# Fitting a helical minibinder to a YdhG-like protein

The surface this binder covers is a patch of beta strands and adjoining loops on a YdhG-like domain-containing protein from Acholeplasmataceae. Tyrosines, histidines and a methionine offer places to pack and hydrogen-bond, with lysines around the edges.

Target sequence: MKLNSVLEYLETLDSKTKNKIITLRNTILNFDSRITETISYNMPAYKINKAILYYFVYKNHIGIYPHGEAINYFKEELKNYKCSKGAIQIPIDDEIPLELIVKILDFNIKTLENKEL

Starting binder, 93 residues: QSALEELKAAIKSRIRLFRRQGVSGERIYEFLMRALLELKERARRSGASEEQIEALADAFLELAERIAESEEDEDEEEDLDIIFDMLEWALNQ

Predicted structure:
Amino acid sequence: MKLNSVLEYLETLDSKTKNKIITLRNTILNFDSRITETISYNMPAYKINKAILYYFVYKNHIGIYPHGEAINYFKEELKNYKCSKGAIQIPIDDEIPLELIVKILDFNIKTLENKEL
Amino acid sequence: QSALEELKAAIKSRIRLFRRQGVSGERIYEFLMRALLELKERARRSGASEEQIEALADAFLELAERIAESEEDEDEEEDLDIIFDMLEWALNQ
């Protein structure tokens, strides 16, 4: 199914997961007024000129894709999550670590501003 | 970990080689379209639905177009990792 909006994406989720994703979504959008929301790679994407975070709900986890620089910078805070070079896995039954997500957003936005791109 | 990781690594290596050689975006796109055919066939053999295969193809096409239309971008390998996460989702229903 091709998605046209994150609101359509939310309607594909069960109610418990949907509520967690709504909270995550609101946290991201409220962090910085420059952030825009779209669908990219068939998943919710958040960008200032370029993407700073994607997420996607899988069967047993929520994937957070904040780029590898952020994962490396916050590796101590992420030590209890399964991570790859570019992805954080939040178990589907866990709370989303919203305070850490905000720190990651701040890091990515500042990183983007420093690159002059 | 396995044949899929090897395929992902092979795609990344070929894109890096093409970028170093100055290969045109159209030639890189042709390579990526052949890779997509293999990815779709793997997903189909593993029982992915046609809707999941279409979603994967749409995401991969979006990345392939981005790679073909732009200069080398530091994010393109990370974006390929995202596409492969969706492939694993399709394969591990």

The binder's third and fourth helices face this patch, several of their side chains gathering around the target's Tyr41. All structures and binding effects here come from computation, not laboratory measurement. Each mutant is built from and compared with the reference, the best design so far, and substitutions always refer to the binder.

## 1. D85S

D85S is predicted to weaken binding, and is dropped. The binder's Asp85 rests against the target's Tyr65 and hydrogen-bonds to it, while the shorter serine only grazes that area. Losing the bond probably matters in this starting design.

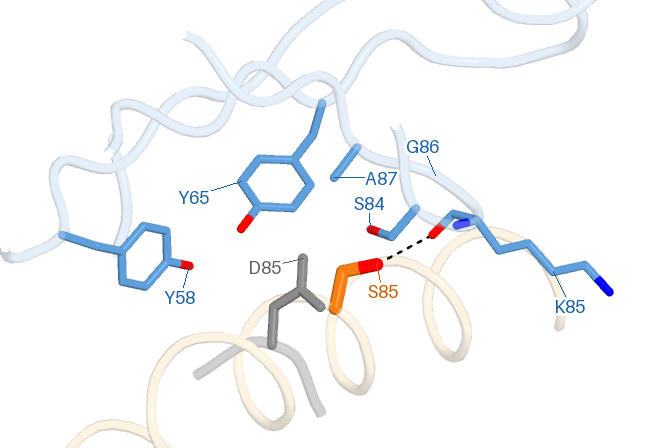
D85S near the target's Tyr65 and Ser84, with the old side chain gray, the new one orange and target residues blue. Dashes in these pictures mark polar contacts in a single prediction; a bond that most other predictions lack is treated as absent in the text.

## 2. E62S/I82A/D85S

In simulations, E62S/I82A/D85S is predicted to bind far less favorably than the reference. It shrinks side chains that engage the target's Ser40, Tyr41, Met43, Tyr54 and Tyr65. No reliable bound arrangement emerges, and the blame cannot be divided.

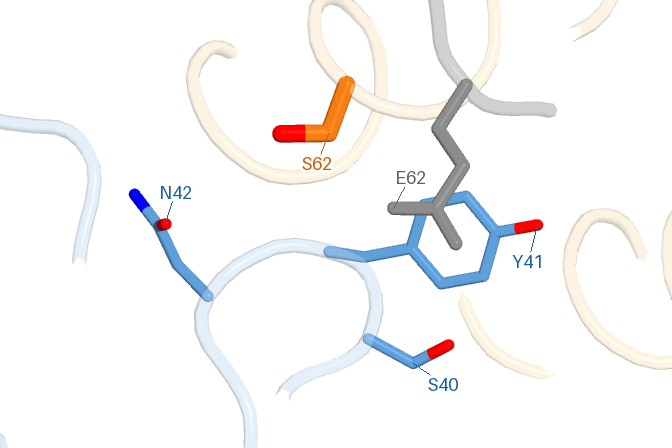
E62S beside the target's Ser40, Tyr41 and Asn42.

## 3. Q93W

Set against the reference, Q93W is about equal in predicted binding. The binder's terminal glutamine only brushes the target's Lys59. Tryptophan lies against that lysine, but the added contact brings no clear benefit, and glutamine stays.

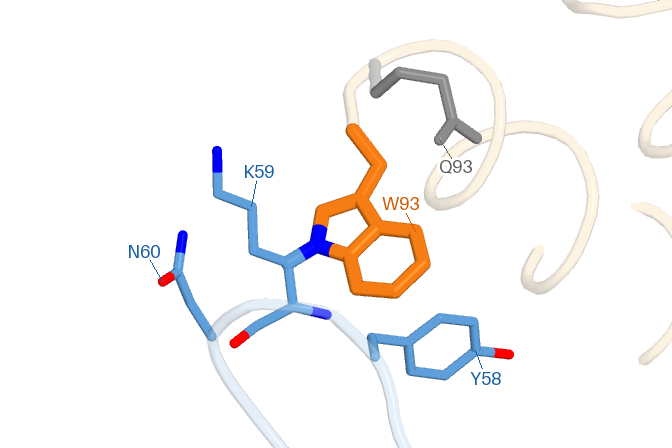
Q93W near the target's Tyr58, Lys59 and Asn60.

## 4. S46A/A55F/D81E

S46A/A55F/D81E is judged better in computed binding and becomes the reference. The binder's Phe55 keeps alanine's backbone hydrogen bond to the target's Asn42, and adds packing against that residue and the target's Phe56. Neither of the other new side chains makes lasting contact, so the ring is the likeliest contributor, though it is not tested alone.

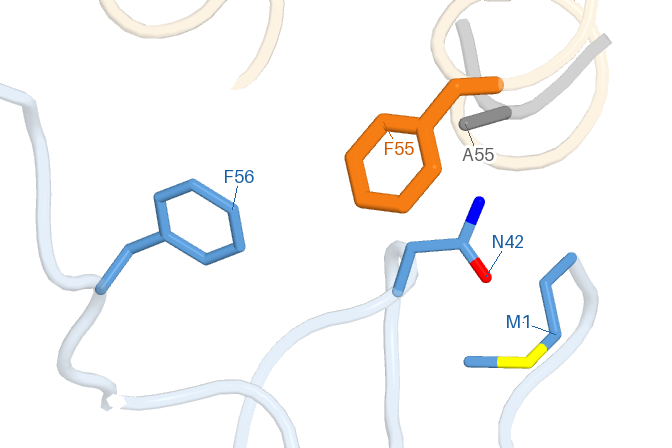
A55F with the target's Met1, Asn42 and Phe56.

## 5. W89D

If tested, W89D is expected to come out ahead, and it is carried forward. Tryptophan spreads across the target's Tyr58, His61, Gly63, Tyr65, Ala87 and Gln89. Aspartate covers less surface but hydrogen-bonds to His61, Tyr65 and Gln89, suggesting that this site values an acceptor over bulk. Meanwhile, the binder's Asp85 switches its hydrogen bond from the target's Tyr65 to Ser84.

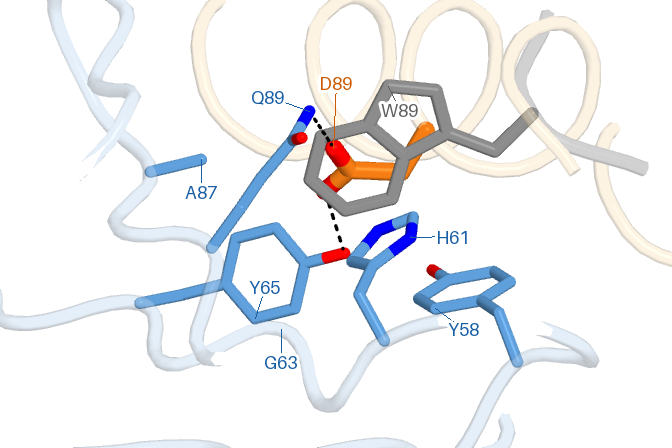
W89D among the target's Tyr58, His61, Tyr65 and Gln89.

## 6. E51Q/E78D/I83V

E51Q/E78D/I83V seems to favor complex formation in the model and becomes the reference. The binder's Asp78 still touches the target's His67 but gives up glutamate's hydrogen bonds to it and the Gly68 backbone. Valine meets the target's Tyr41 as isoleucine did, and position 51 stays off the interface. These contacts do not explain the gain.

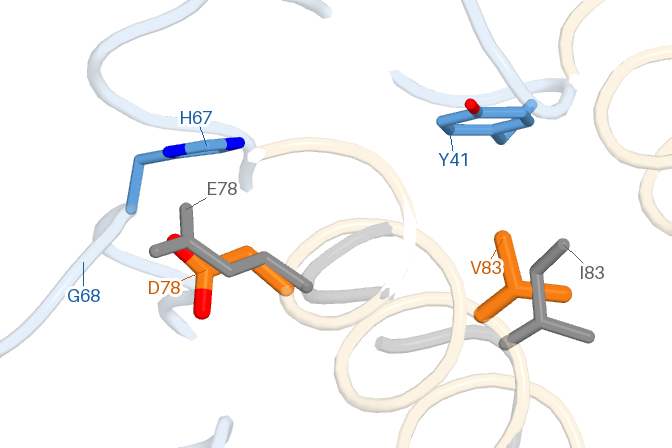
E78D/I83V with the target's Tyr41, His67 and Gly68.

## 7. E54V/E62V/D75H/D89N

E54V/E62V/D75H/D89N is predicted to loosen binding and is discarded. The binder's Val62 cannot make glutamate's hydrogen bonds to the target's Ser40 and Tyr41 backbone. Histidine at 75 loses the salt bridge to the target's Lys50, and asparagine at 89 loses aspartate's hydrogen bonds. Any of these polar losses could contribute, while position 54 has little contact to lose.

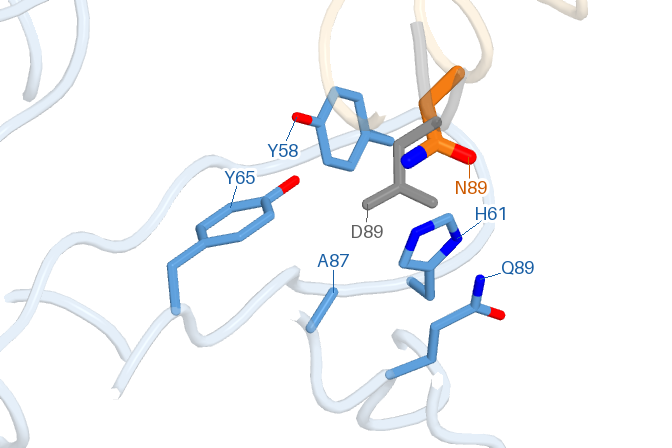
D89N facing the target's Tyr58, His61, Tyr65 and Gln89.

## 8. Q93H

The Q93H mutant is modelled as binding far less favorably than the reference. In the current design, the binder's Gln93 leans on the target's Tyr58 and hydrogen-bonds to the Lys59 backbone. Histidine keeps neither interaction. This may explain why the position is sensitive now, although it accepted tryptophan when glutamine was hardly engaged.

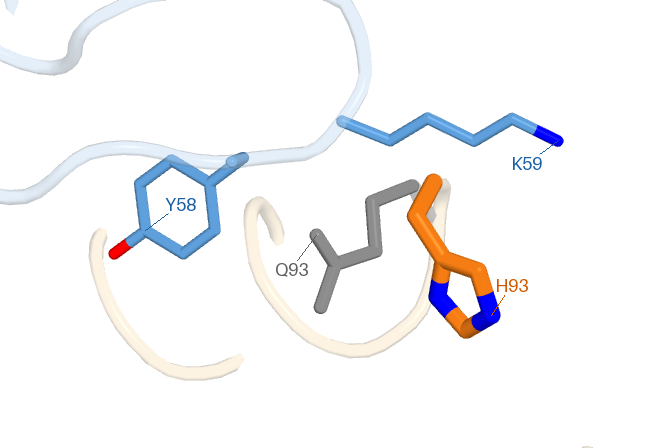
Q93H beside the target's Tyr58 and Lys59.

## 9. L63M/D79L/V83M/M86F

Compared with the reference, L63M/D79L/V83M/M86F shows inferior predicted binding. The new side chains at 63, 79 and 83 all still touch the target's Tyr41, but leucine cannot reproduce aspartate's hydrogen bonds to Tyr41 and His67. That is a plausible cost, though not isolated. The binder's Phe86 keeps the target's Met43 and trades Tyr65 for Phe56 and Tyr58.

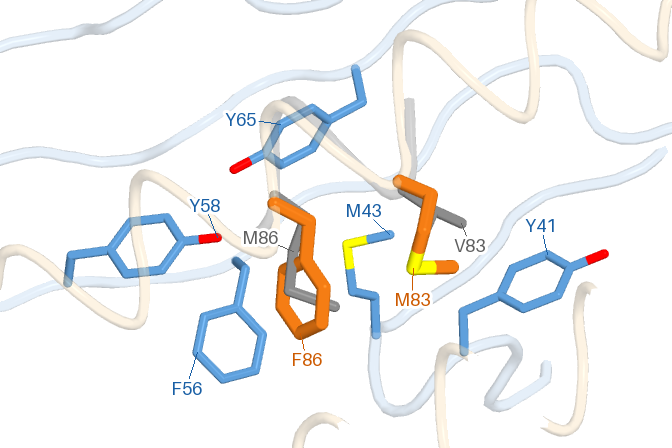
M86F/V83M near the target's Tyr41, Met43, Phe56 and Tyr58.

## 10. D85A

D85A is judged about equivalent in computed binding, so the reference stands. Alanine gives up hydrogen bonds to the target's Ser84 and Gly86 backbone while nestling against Tyr65, Gly86 and Ala87. The binder's Asp85 may be dispensable now that its Asp89 supplies the bond to the target's Tyr65.

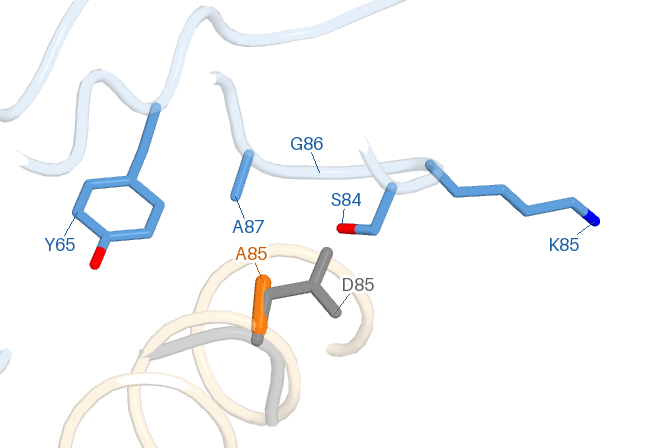
D85A with the target's Tyr65, Ser84, Gly86 and Ala87.

## 11. K8S/E72D/M86F

K8S/E72D/M86F is expected to come out roughly level with the reference and is not kept. Positions 8 and 72 make no lasting target contact. Phenylalanine again reaches the target's Met43, Phe56 and Tyr58, which suggests that the ring is tolerated and was not the main problem in mutant 9.

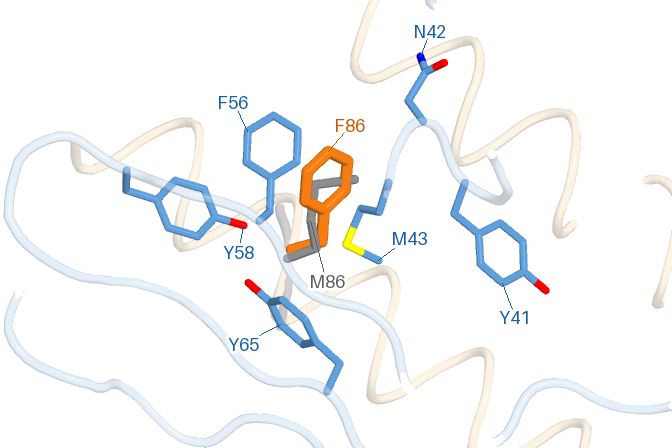
M86F among the target's Met43, Phe56, Tyr58 and Tyr65.

## 12. R66H

R66H seems to disfavor the modelled complex and is dropped. The binder's Arg66 hydrogen-bonds to the target's Ser40 and Tyr41 and lies against the tyrosine. Histidine retains only the bond to Tyr41, probably because it lacks arginine's reach.

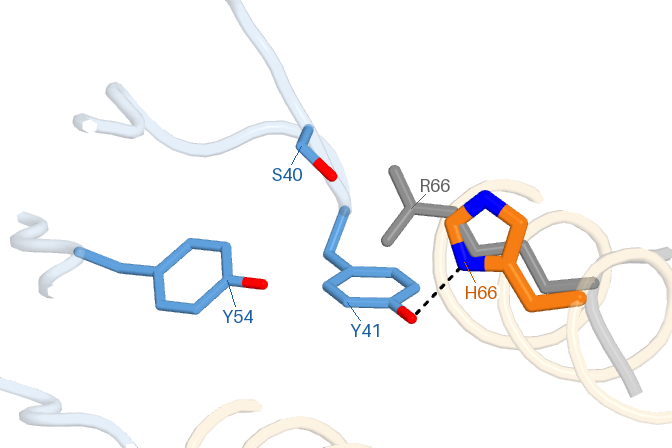
R66H beside the target's Ser40, Tyr41 and Tyr54.

## 13. L63K/I82M/D85N

L63K/I82M/D85N is predicted to weaken binding sharply, with no dependable placement on the target. It puts a charge where leucine meets the target's Tyr41, a flexible methionine where isoleucine meets Tyr54, Tyr65 and His67, and an amide beside Gly86. Disturbed hydrophobic packing is a reasonable guess, but no single cause can be identified.

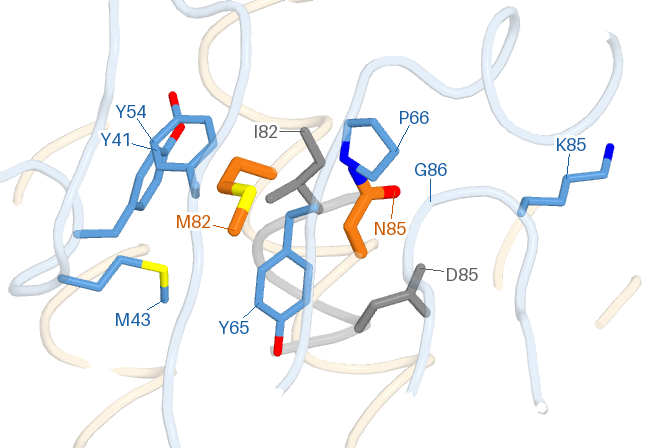
I82M/D85N near the target's Tyr54, Tyr65, Lys85 and Gly86.

## 14. S13A/D85S/M86F/L87I

In simulations, S13A/D85S/M86F/L87I is predicted to bind more favorably, and it becomes the reference. The binder's Ser85 trades aspartate's hydrogen bonds for a fit against the target's Tyr65 and Gly86, while the binder's Phe86 meets the target's Met43 and Phe56. Positions 13 and 87 have no persistent target contact.

Serine was predicted to hurt the starting design, and phenylalanine brought no gain in mutant 11. The benefit may therefore depend on the combination, or on indirect effects of the other substitutions.

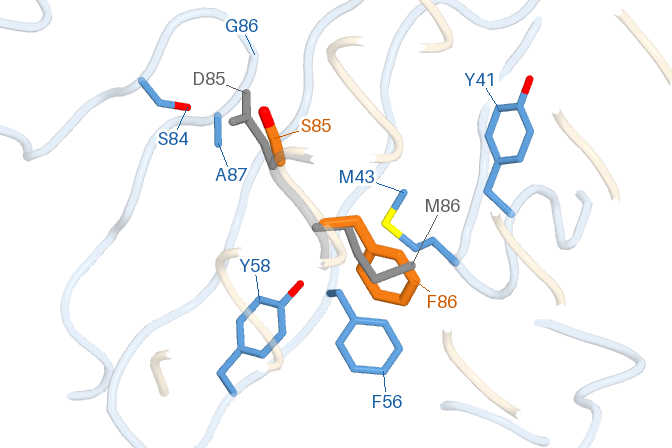
D85S/M86F with the target's Met43, Phe56, Ser84 and Gly86.

## 15. D79E/E81K/V83L/Q93I

Set against the reference, D79E/E81K/V83L/Q93I has far poorer predicted binding. The binder's Glu79 and Lys81 gain hydrogen bonds to the target's Tyr54 and Gly68 backbone, respectively, and leucine at 83 still touches Tyr41. However, Lys81 brings positive charge beside the target's Lys85, and isoleucine at 93 loses hold of the target's Tyr58 and Lys59. That last loss echoes Q93H and may outweigh the new bonds.

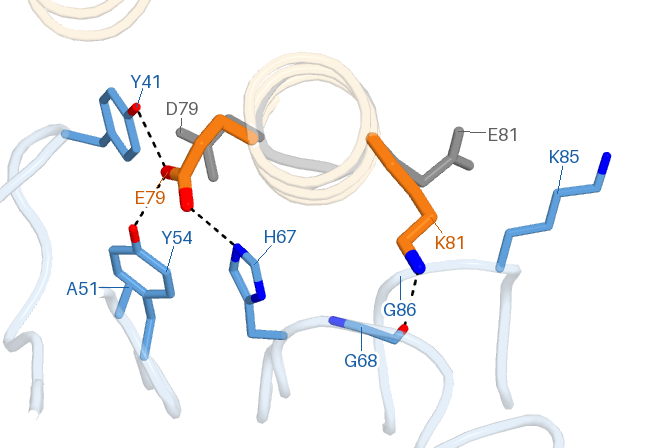
D79E/E81K near the target's Tyr41, Tyr54, Gly68 and Lys85.

## 16. A59M/E81D/D89E

A59M/E81D/D89E is judged worse in computed binding and is set aside. Methionine at 59 extends from the target's Tyr41 to Met43, and aspartate at 81 keeps contact with Lys85. Glutamate at 89 bonds to the target's His61 and Tyr65 but no longer to Gln89, while the binder's Ser85 loses its packing. The longer side chains may disturb the fit, but the contacts give no clear answer.

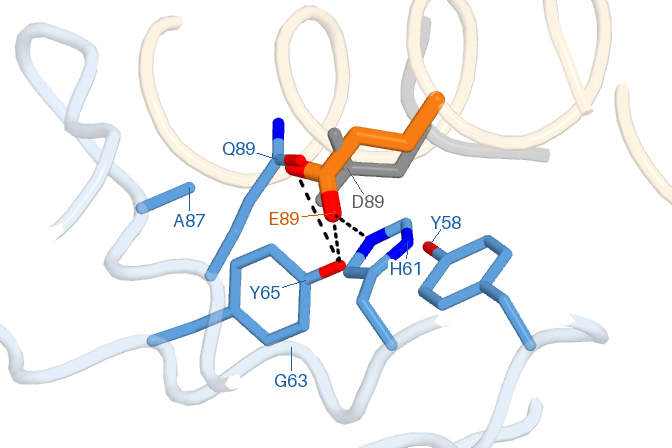
D89E among the target's Tyr58, His61, Tyr65 and Gln89.

## 17. I82A

If tested, I82A is expected to fall behind the reference. The binder's Ile82 spans the target's Tyr54, Tyr65 and His67, whereas alanine reaches only Tyr54. This lone substitution suggests that filling the space between those rings matters.

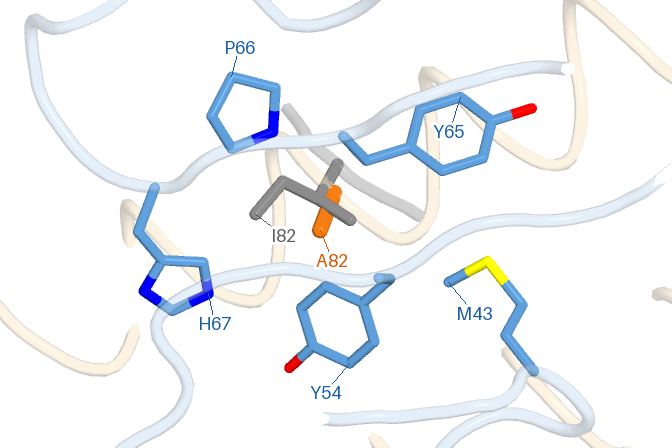
I82A facing the target's Tyr54, Tyr65 and His67.

## 18. K8S

K8S seems to leave the modelled complex about as favorable as before, and is not adopted. Neither lysine nor serine at this spot on the first helix makes lasting target contact, consistent with mutant 11.

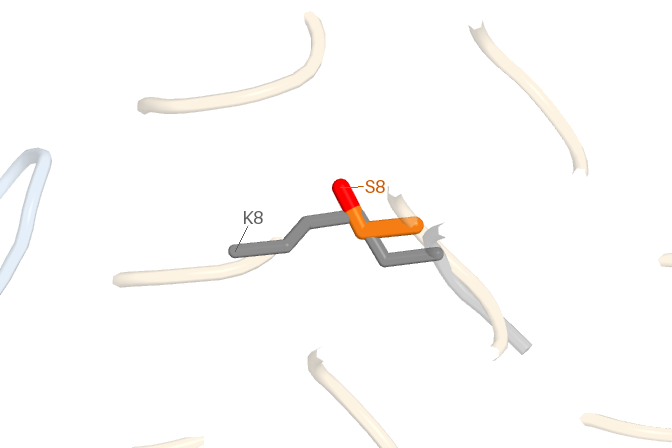
K8S, with no target residue close enough to draw.

## 19. A59S/D79I/V83Y/D89Y

A59S/D79I/V83Y/D89Y is predicted to weaken binding greatly, and no convincing complex forms. It alters three binder residues around the target's Tyr41 and replaces the aspartate that bonds to Tyr65 and Gln89. Crowding and lost hydrogen bonds are plausible causes, but cannot be separated.

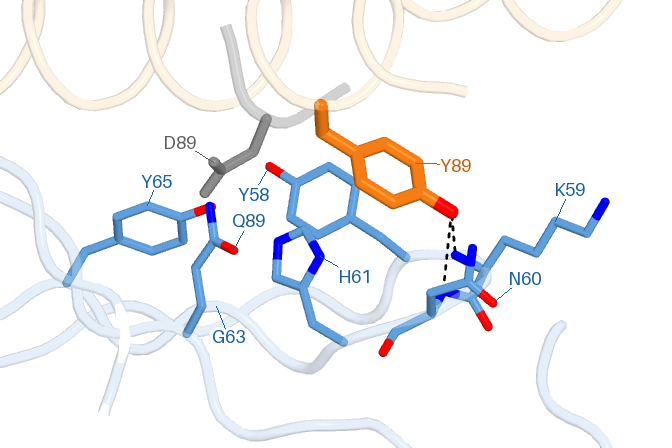
D89Y near the target's Tyr58, His61, Tyr65 and Gln89.

## The final design

The best design is mutant 14, which also carries the substitutions of mutants 4, 5 and 6. Its predicted binding is far better than the starting design's, and its interface is modelled with confidence.

Final sequence: QSALEELKAAIKARIRLFRRQGVSGERIYEFLMRALLELKERARRAGASEQQIEFLADAFLELAERIAESEEDEDEEDDLEIVFSFIEDALNQ

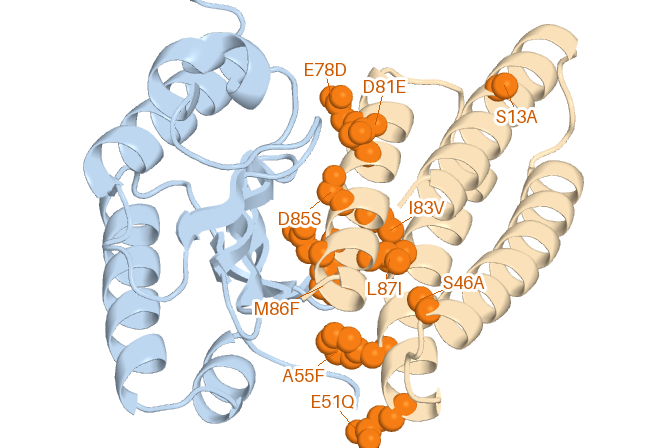
The final complex, with the target pale blue, the binder pale orange and side chains that differ from the start as orange spheres.

## What this target wants

The predictions favor surrounding the target's Tyr41 with both packing and hydrogen bonds. The binder's Ala59, Leu63 and Val83 supply nonpolar contact, while Glu62, Arg66 and Asp79 supply polar partners. Of these, only arginine is supported by a single substitution.

Along the target's strands, the modelled complex prefers a hydrophobe such as isoleucine at binder position 82, and a short carboxylate at 89 facing the target's Tyr65 and Gln89. Glutamine at 93 appears to secure the end against the target's Lys59 backbone. Phenylalanines at 55 and 86, both reaching the target's Phe56, belong to favored combinations, as do acids at 75 and 81, which in the final design meet the target's Lys50 and Lys85. Position 85 accepts a small side chain once aspartate occupies 89.

The predictions argue against shortening the binder's Arg66 or Ile82, placing aromatic bulk at 89, losing the hydrogen bond at 93, or stripping several interface carboxylates at once. Extra contact alone does not reliably improve predicted binding, and a substitution's effect can change as its neighbors do.